Researcher: The target is NAD(P)H-dependent oxidoreductase subunit E from Candidatus Moranbacteria, possibly just one domain: MVMKTTEKILLNYDPEKENLLPVLKEISSFFGFISEKNAQKIADYFSLSLSQIFETASFYDFLKVKNSPQIFIKICSGTVCATIGTRKIIKEIENKLKIKIGDDFNPRIKLETASCLGHCGEGPIVIVNGQVYKKVTVSSIHEILEKYV

The starting design is a 64-residue minibinder: SIKEVRKALEDIDDQLERFRKEAKEQSANSSDYRKFYERNIDRWSYLADRKDELREELERLLNQ

The two are predicted to dock like this:
């Protein structure tokens, strides 16, 4: 039987009210935020609603919840960058994250273009939450995005 | 369709509620409740993952 990280964390605690905050802290620490998926697993285990989980998490500033933008992606769209295959990278990001460039409907993810970022010789250039990634490929963009999803 | 996905989400929520009720009925204390989840982790993980899949599908349909 294979247990995922969330279930491993949950099953170390009895589902008592005093354990809810420790669980939220451990989940948030491990993943960097409390996703809707993980919040639902916590809610199911503690016999609470999803809204009760988010209400508790929002009370504590150190707990990052899904309603805050968690991934901010900038990708170079200049003429030189387009020549080196930036469009394929954009399509891969859109497919993996289920968004379109320029969308503002997803509260967790922002994907936007930027003009020349000063790294044209090292393209395709992708910036995720301020971290610069150079010479991005279709395969490496998947690895990069997994750090944040 | 959006109606079909919402119906499926309601059905999954019902199954999760039944799972929680079964855990409480078969458990004398919180430790037994935890052990029920551990013993039935495949069923719990399936229901939770299925709900997440349907939620993603609903978001996709609503954002078309």

How does it sit?

Modeller: Its second helix runs along the target's N-terminal residues and the helical stretch from Glu36 to Tyr45, while its first helix reaches target Asp44 and Ser47. All structures and binding changes here are computed predictions, not measurements. Each step edits the parent, the best binder so far.

Researcher: Binder Arg34 pairs with target Asp14 and rests on Leu11; binder Ser45 hydrogen-bonds to target Glu7; binder Asp52 touches target Lys37. Is binding impaired by p.Arg34Tyr, p.Ser45Met and p.Asp52Ser together?

Modeller: Yes, it is predicted to be impaired, with no reliable pose. Lost polar pairings may explain that, but no single edit can be blamed.

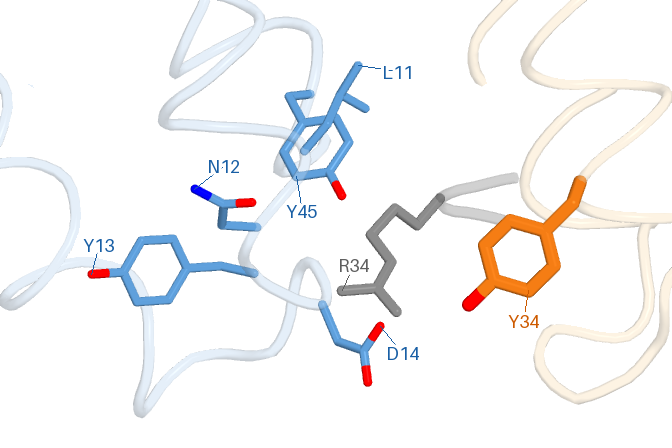
Overlay of p.Arg34Tyr near target Leu11 and Asp14, with the old side chain gray, the new one orange and target residues blue. Throughout, dashed lines are the polar contacts of just the one model drawn; the text counts only contacts that most of the models share.

Researcher: Binder Arg55 forms a salt bridge with target Glu36 and a hydrogen bond with Gln40. Where does p.Arg55Tyr land relative to the parent?

Modeller: Below it in the predictions, without a settled placement. Neutral tyrosine cannot supply that salt bridge, which probably matters.

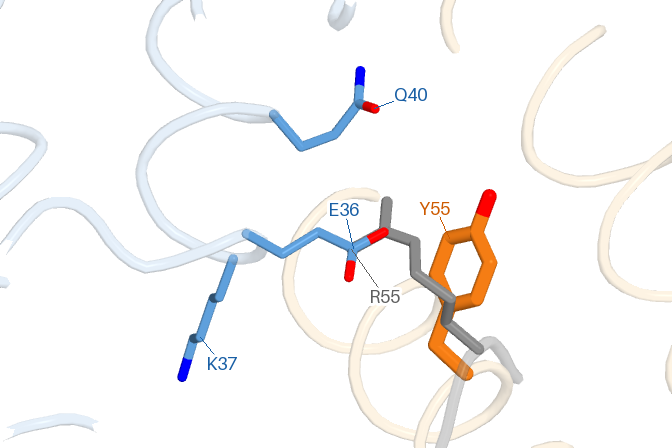
The p.Arg55Tyr edit beside target Glu36 and Gln40.

Researcher: Next come p.Arg34Met, p.Glu38Tyr, p.Ile41Arg and p.Asp42Leu. Besides Arg34's contacts, binder Glu38 touches target Leu11, binder Ile41 meets target Met1, Met3 and Glu7, and binder Asp42 meets target Met1. Do they tend to improve or spoil binding?

Modeller: They tend to spoil predicted binding, leaving the pose uncertain. Losing a salt bridge and putting charge among methionines are both plausible causes.

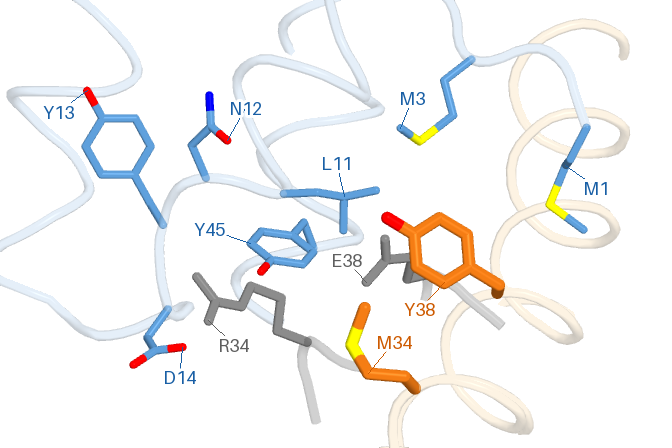
Overlay of p.Arg34Met and p.Glu38Tyr near target Leu11 and Asp14.

Researcher: Binder Tyr33 contacts target Pro15, Tyr45 and Ser47; binder Tyr37, target Asp44 and Tyr45; binder Trp44, target Glu7, Leu10, Lys41 and Tyr45. Could p.Tyr33Leu, p.Tyr37Leu and p.Trp44Met weaken the interaction?

Modeller: Yes, they are expected to, and no dependable complex emerges. The smaller replacements probably cover less surface, and leucine cannot make the tyrosines' hydrogen bonds.

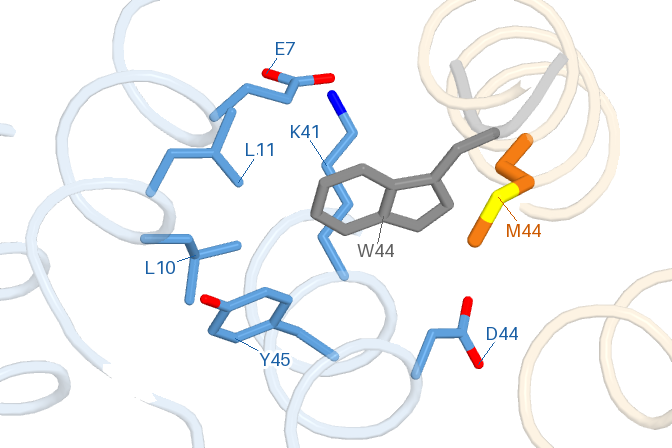
Overlay of p.Trp44Met near target Leu10, Lys41 and Tyr45.

Researcher: Binder Arg20 pairs with target Asp44 and touches Ser47. Is binding impaired by p.Arg20Lys?

Modeller: Yes, in the prediction, and the docking becomes uncertain. The charge stays, so arginine's reach or its broad hydrogen-bonding tip may be what counts.

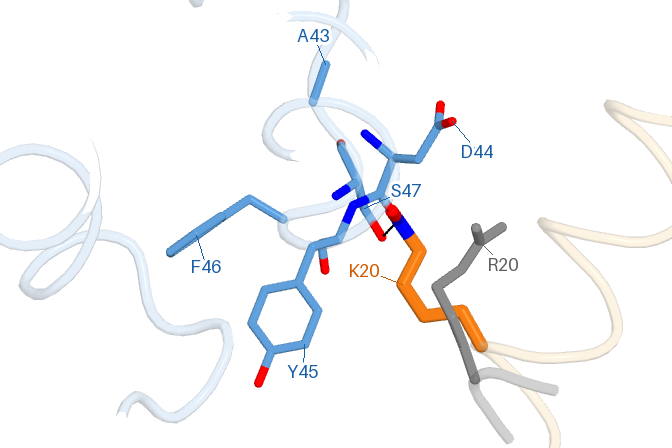
The p.Arg20Lys edit beside target Asp44 and Ser47.

Researcher: Where does p.Arg34Ile land, at the position contacting target Leu11 and Asp14?

Modeller: Below the parent, as modelled, with no trustworthy pose. Isoleucine might suit target Leu11, but apparently that cannot make up for leaving Asp14 unpaired.

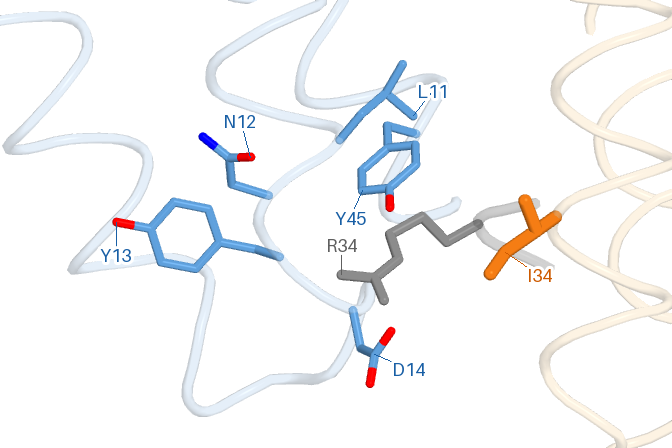
Overlay of p.Arg34Ile near target Leu11 and Asp14.

Researcher: Does p.Ser45Lys, replacing the serine bonded to target Glu7, improve or spoil binding?

Modeller: It is predicted to spoil it, and the binder finds no clear position. Target Lys4 and Lys41 lie nearby, so a long, positive side chain may be crowded or repelled.

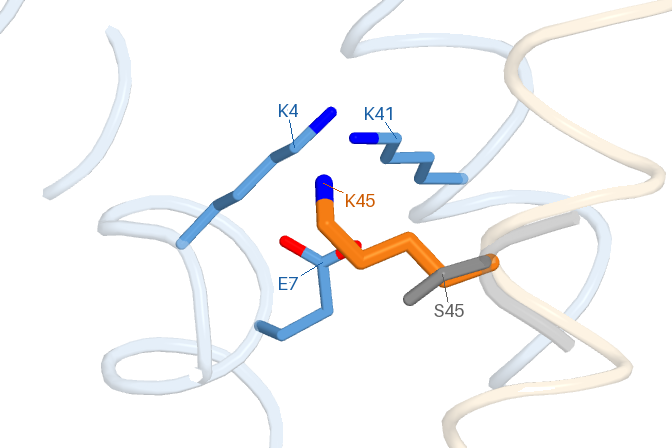
Overlay of p.Ser45Lys near target Lys4, Glu7 and Lys41.

Researcher: Binder Tyr37 bonds to target Asp44's backbone and rests on Tyr45, binder Lys51 bonds to target Gln40, and binder Arg60 has no stable partner. Could p.Tyr37Lys, p.Lys51Arg and p.Arg60Leu weaken the interaction?

Modeller: Yes, the prediction is weaker, with an unresolved pose. Losing the aromatic ring is a suspect, though that edit isn't isolated.

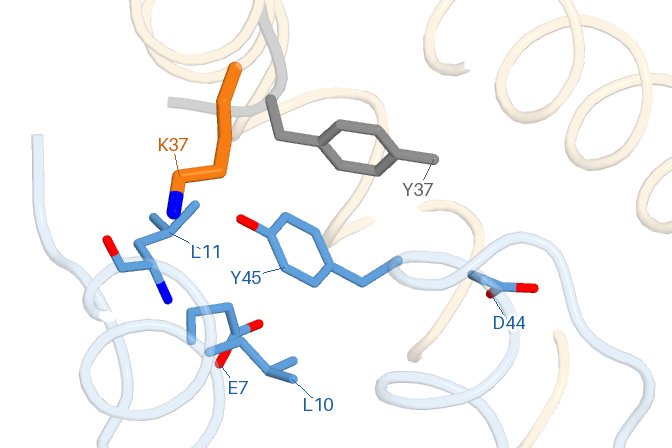
Overlay of p.Tyr37Lys near target Asp44 and Tyr45.

Researcher: Binder Ile41 lies against target Met1, Met3 and Glu7. Is binding impaired by p.Ile41Glu?

Modeller: Yes, computed binding suffers, and no firm arrangement appears. Glutamate probably fits poorly against a greasy patch bordered by another acid.

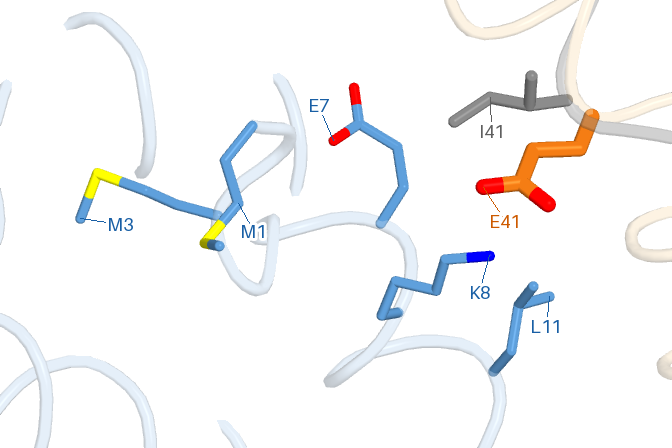
The p.Ile41Glu edit beside target Met1, Met3 and Glu7.

Researcher: Where do p.Arg34Leu, p.Tyr37His and p.Asp52Asn land together? The old residues touch target Leu11 and Asp14, Asp44 and Tyr45, and Lys37, respectively.

Modeller: Below the parent in the predictions, without a credible pose. Removing the arginine's charge could suffice, as with isoleucine, though the other edits may contribute.

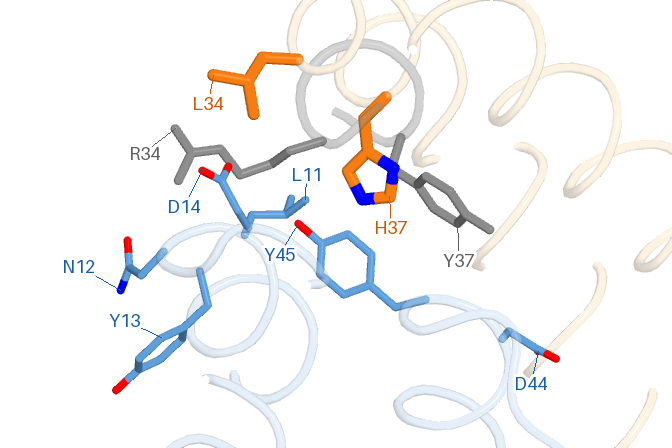
Overlay of p.Arg34Leu and p.Tyr37His near target Asp14, Asp44 and Tyr45.

Researcher: Binder Arg20, Ser30, Lys51 and Arg55 bond to target Asp44, Glu16, Gln40 and Glu36, respectively. Do p.Arg20Asp, p.Ser30Asp, p.Lys51Val and p.Arg55His improve or spoil binding?

Modeller: They tend to spoil it in the model, leaving placement doubtful. Both new aspartates would face target acids, so repulsion is plausible.

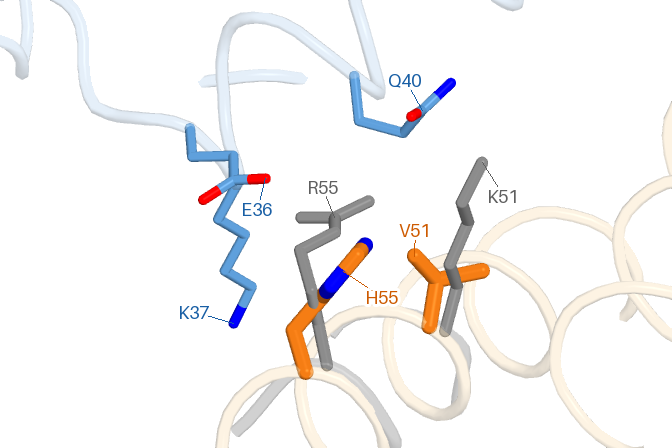
Overlay of p.Arg55His and p.Lys51Val near target Glu36 and Gln40.

Researcher: Could p.Lys24Glu, p.Ser31Glu, p.Arg34Ser and p.Asn63Met weaken the interaction? Binder Lys24 grazes target Ser47, binder Ser31 grazes Arg34's partner, target Asp14, and binder Asn63 has no lasting contact.

Modeller: Yes, weakening is predicted, with no convincing pose. Target Asp14 would lose its partner and gain an acidic neighbour, which may explain it.

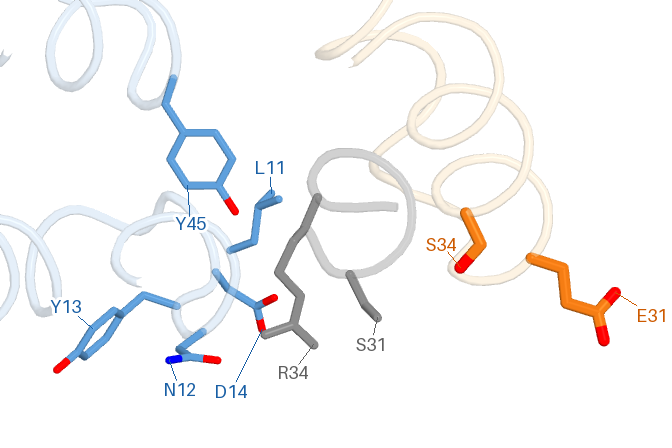
Overlay of p.Arg34Ser and p.Ser31Glu near target Leu11 and Asp14.

Researcher: Binder Ser30 touches target Asp14 and hydrogen-bonds to Glu16. Is binding impaired by p.Ser30Ala?

Modeller: Not at all; predicted binding is enhanced, and this becomes the parent. Ala30 rests against both acids without that hydrogen bond. Binder Ile41 trades target Met3 for Leu11, binder Leu16 leaves target Asp44, and binder Asp49 nears the like-charged target Glu7. The contacts don't clearly explain the gain; alanine may stabilize the helix.

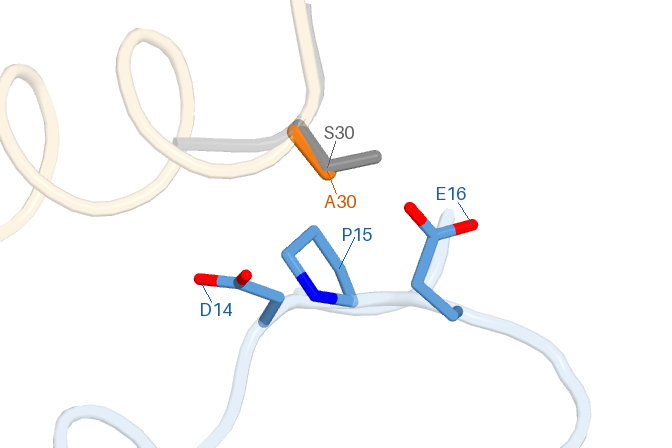
The p.Ser30Ala edit beside target Asp14, Pro15 and Glu16.

Researcher: Binder Ala48 touches target Lys41. Where does p.Ala48Val land?

Modeller: Below the new parent, as predicted, so it is dropped. Valine touches target Asp44 as well as Lys41. Extra contact evidently needn't help, and the cause is unclear.

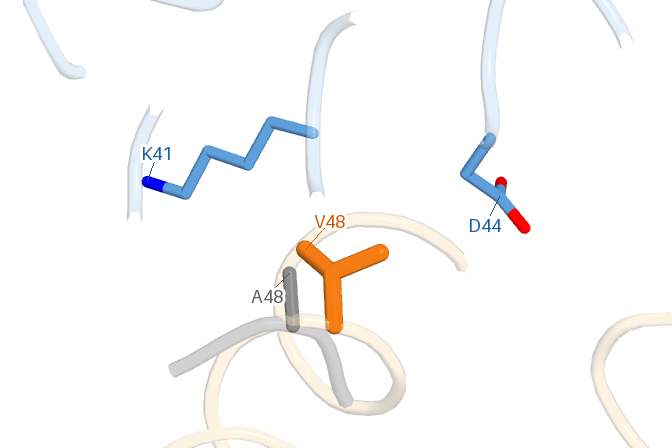
The p.Ala48Val edit beside target Lys41 and Asp44.

Researcher: In this parent, binder Tyr33 rests on target Pro15, binder Arg43 has no regular partner, and binder Ala48 touches target Lys41. Do p.Tyr33Arg, p.Arg43Lys and p.Ala48Val improve or spoil binding?

Modeller: They greatly improve predicted binding, and all are carried forward. Arg33 lies against target Pro15 and Ser47 and hydrogen-bonds to the backbone of target Asp44 and Tyr45. Val48 touches only target Lys41, and Lys43 remains unpartnered. Binder Trp44 loses target Tyr45 but gains a hydrogen bond to Asp44. Arginine donating to backbone oxygens is a plausible driver, since valine alone hurt, but it isn't tested separately.

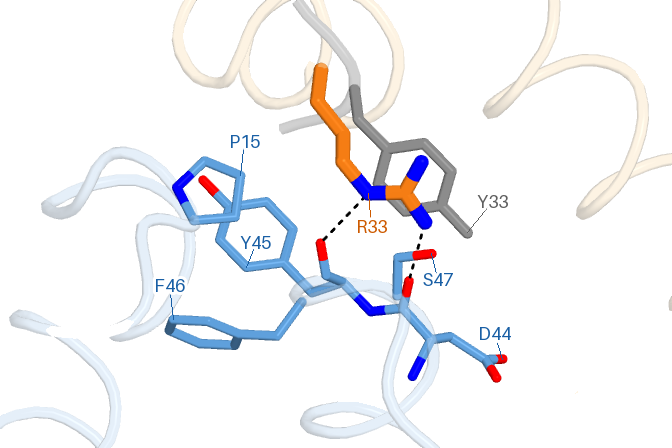
Overlay of p.Tyr33Arg near target Pro15, Asp44, Tyr45 and Ser47.

Researcher: Could p.Arg20Gln, p.Arg34Tyr and p.Glu59Asp weaken the interaction? The arginines pair with target Asp44 and Asp14, binder Arg34 also covers target Leu11 and Tyr45, and binder Glu59 has no persistent contact.

Modeller: Yes, predicted binding falls sharply, and the pose becomes unreliable. Neither arginine's replacement can form a salt bridge, the likeliest reason.

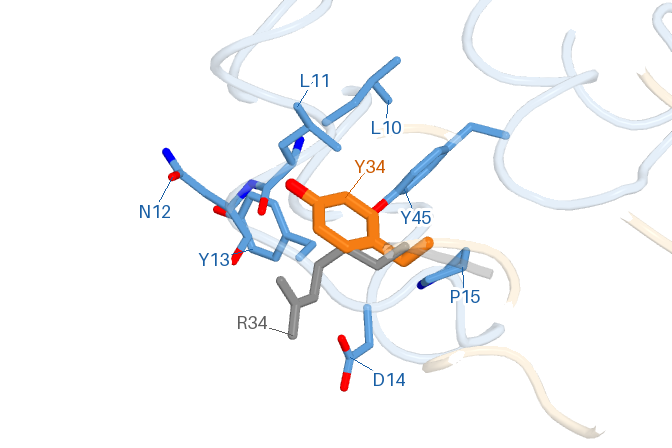
Overlay of p.Arg34Tyr near target Leu11, Asp14 and Tyr45.

Researcher: Binder Asp42 touches target Met1, while binder Asp13, Glu17 and Arg60 lack steady partners. Is binding impaired by p.Asp13Asn, p.Glu17Lys, p.Asp42Tyr and p.Arg60Lys?

Modeller: No, it's enhanced in the prediction, and all four enter the parent. Tyr42 lies against target Met1 and hydrogen-bonds to its backbone; the others still make no regular contact. The ring may suit methionine, though the binder's reduced negative charge could also help.

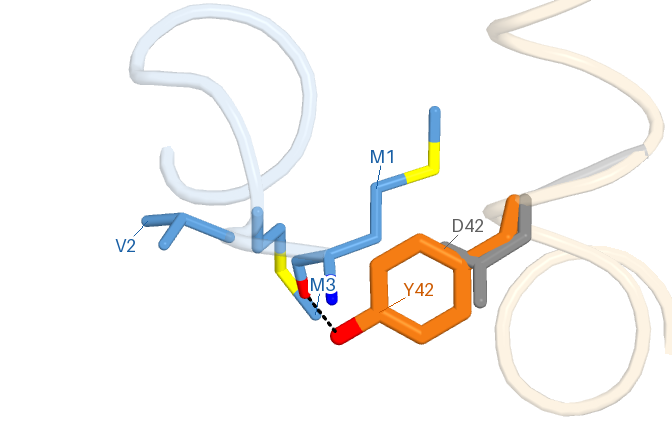
Overlay of p.Asp42Tyr near target Met1, Val2 and Met3.

Researcher: Where do p.Tyr37His, p.Tyr42Phe, p.Ser45Arg and p.Arg55His land? The old residues bond, respectively, to target Asp44's backbone, Met1's backbone, Glu7 and Glu36.

Modeller: Far below the parent in the predictions, so they are discarded. His37 keeps target Tyr45 but loses the backbone bond, Phe42 lets go of target Met1, and Arg45 meets the like-charged target Lys4. His55 leaves target Glu36 for Asp104, and binder Arg33 loses its bond to target Asp44's backbone. These changes probably add up.

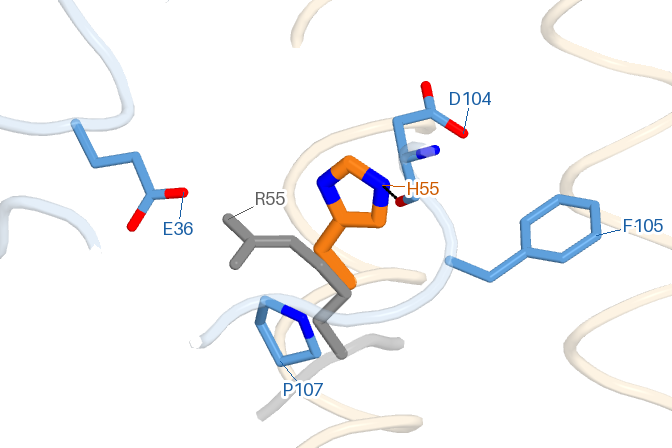
The p.Arg55His edit near target Glu36, Asp104 and Phe105.

Researcher: Which design is best overall?

Modeller: The parent carrying p.Asp13Asn, p.Glu17Lys, p.Ser30Ala, p.Tyr33Arg, p.Asp42Tyr, p.Arg43Lys, p.Ala48Val and p.Arg60Lys. Its predicted binding is far better than the start's, with a confidently modelled interface: SIKEVRKALEDINDQLKRFRKEAKEQSANASDRRKFYERNIYKWSYLVDRKDELREELEKLLNQ

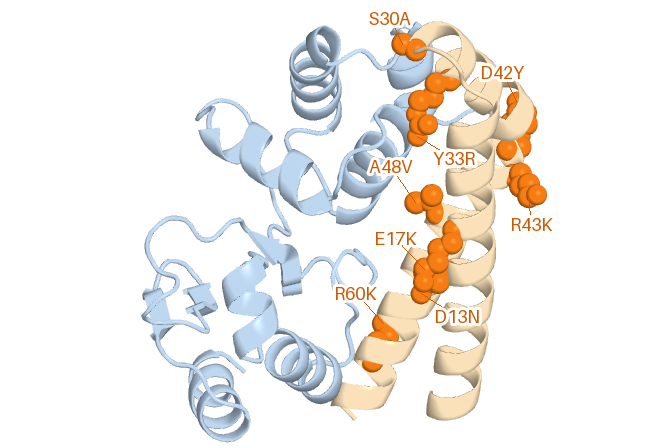
The final complex, with the target pale blue, the binder pale orange and side chains differing from the start as orange spheres.

Researcher: What does this target want from a binder?

Modeller: The predictions favor arginines at binder positions 20, 34 and 55, facing target Asp44, Asp14 and Glu36, and a hydrophobic residue at 41, against target Glu7 and Leu11. They favor alanine over serine at 30 and a small polar residue at 45. Binder Asp49 pairs with the target's lysines, though it is never varied.

With support only from combined edits, they also favor tryptophan at 44 over target Leu10 and Lys41, and side chains that hydrogen-bond to the target's backbone: binder Arg33, Tyr37 and Tyr42.

The predictions argue against replacing the arginines at 20, 34 and 55, even with lysine at 20, and against an acid at 41, a long positive side chain at 45, or valine at 48 without its accompanying edits.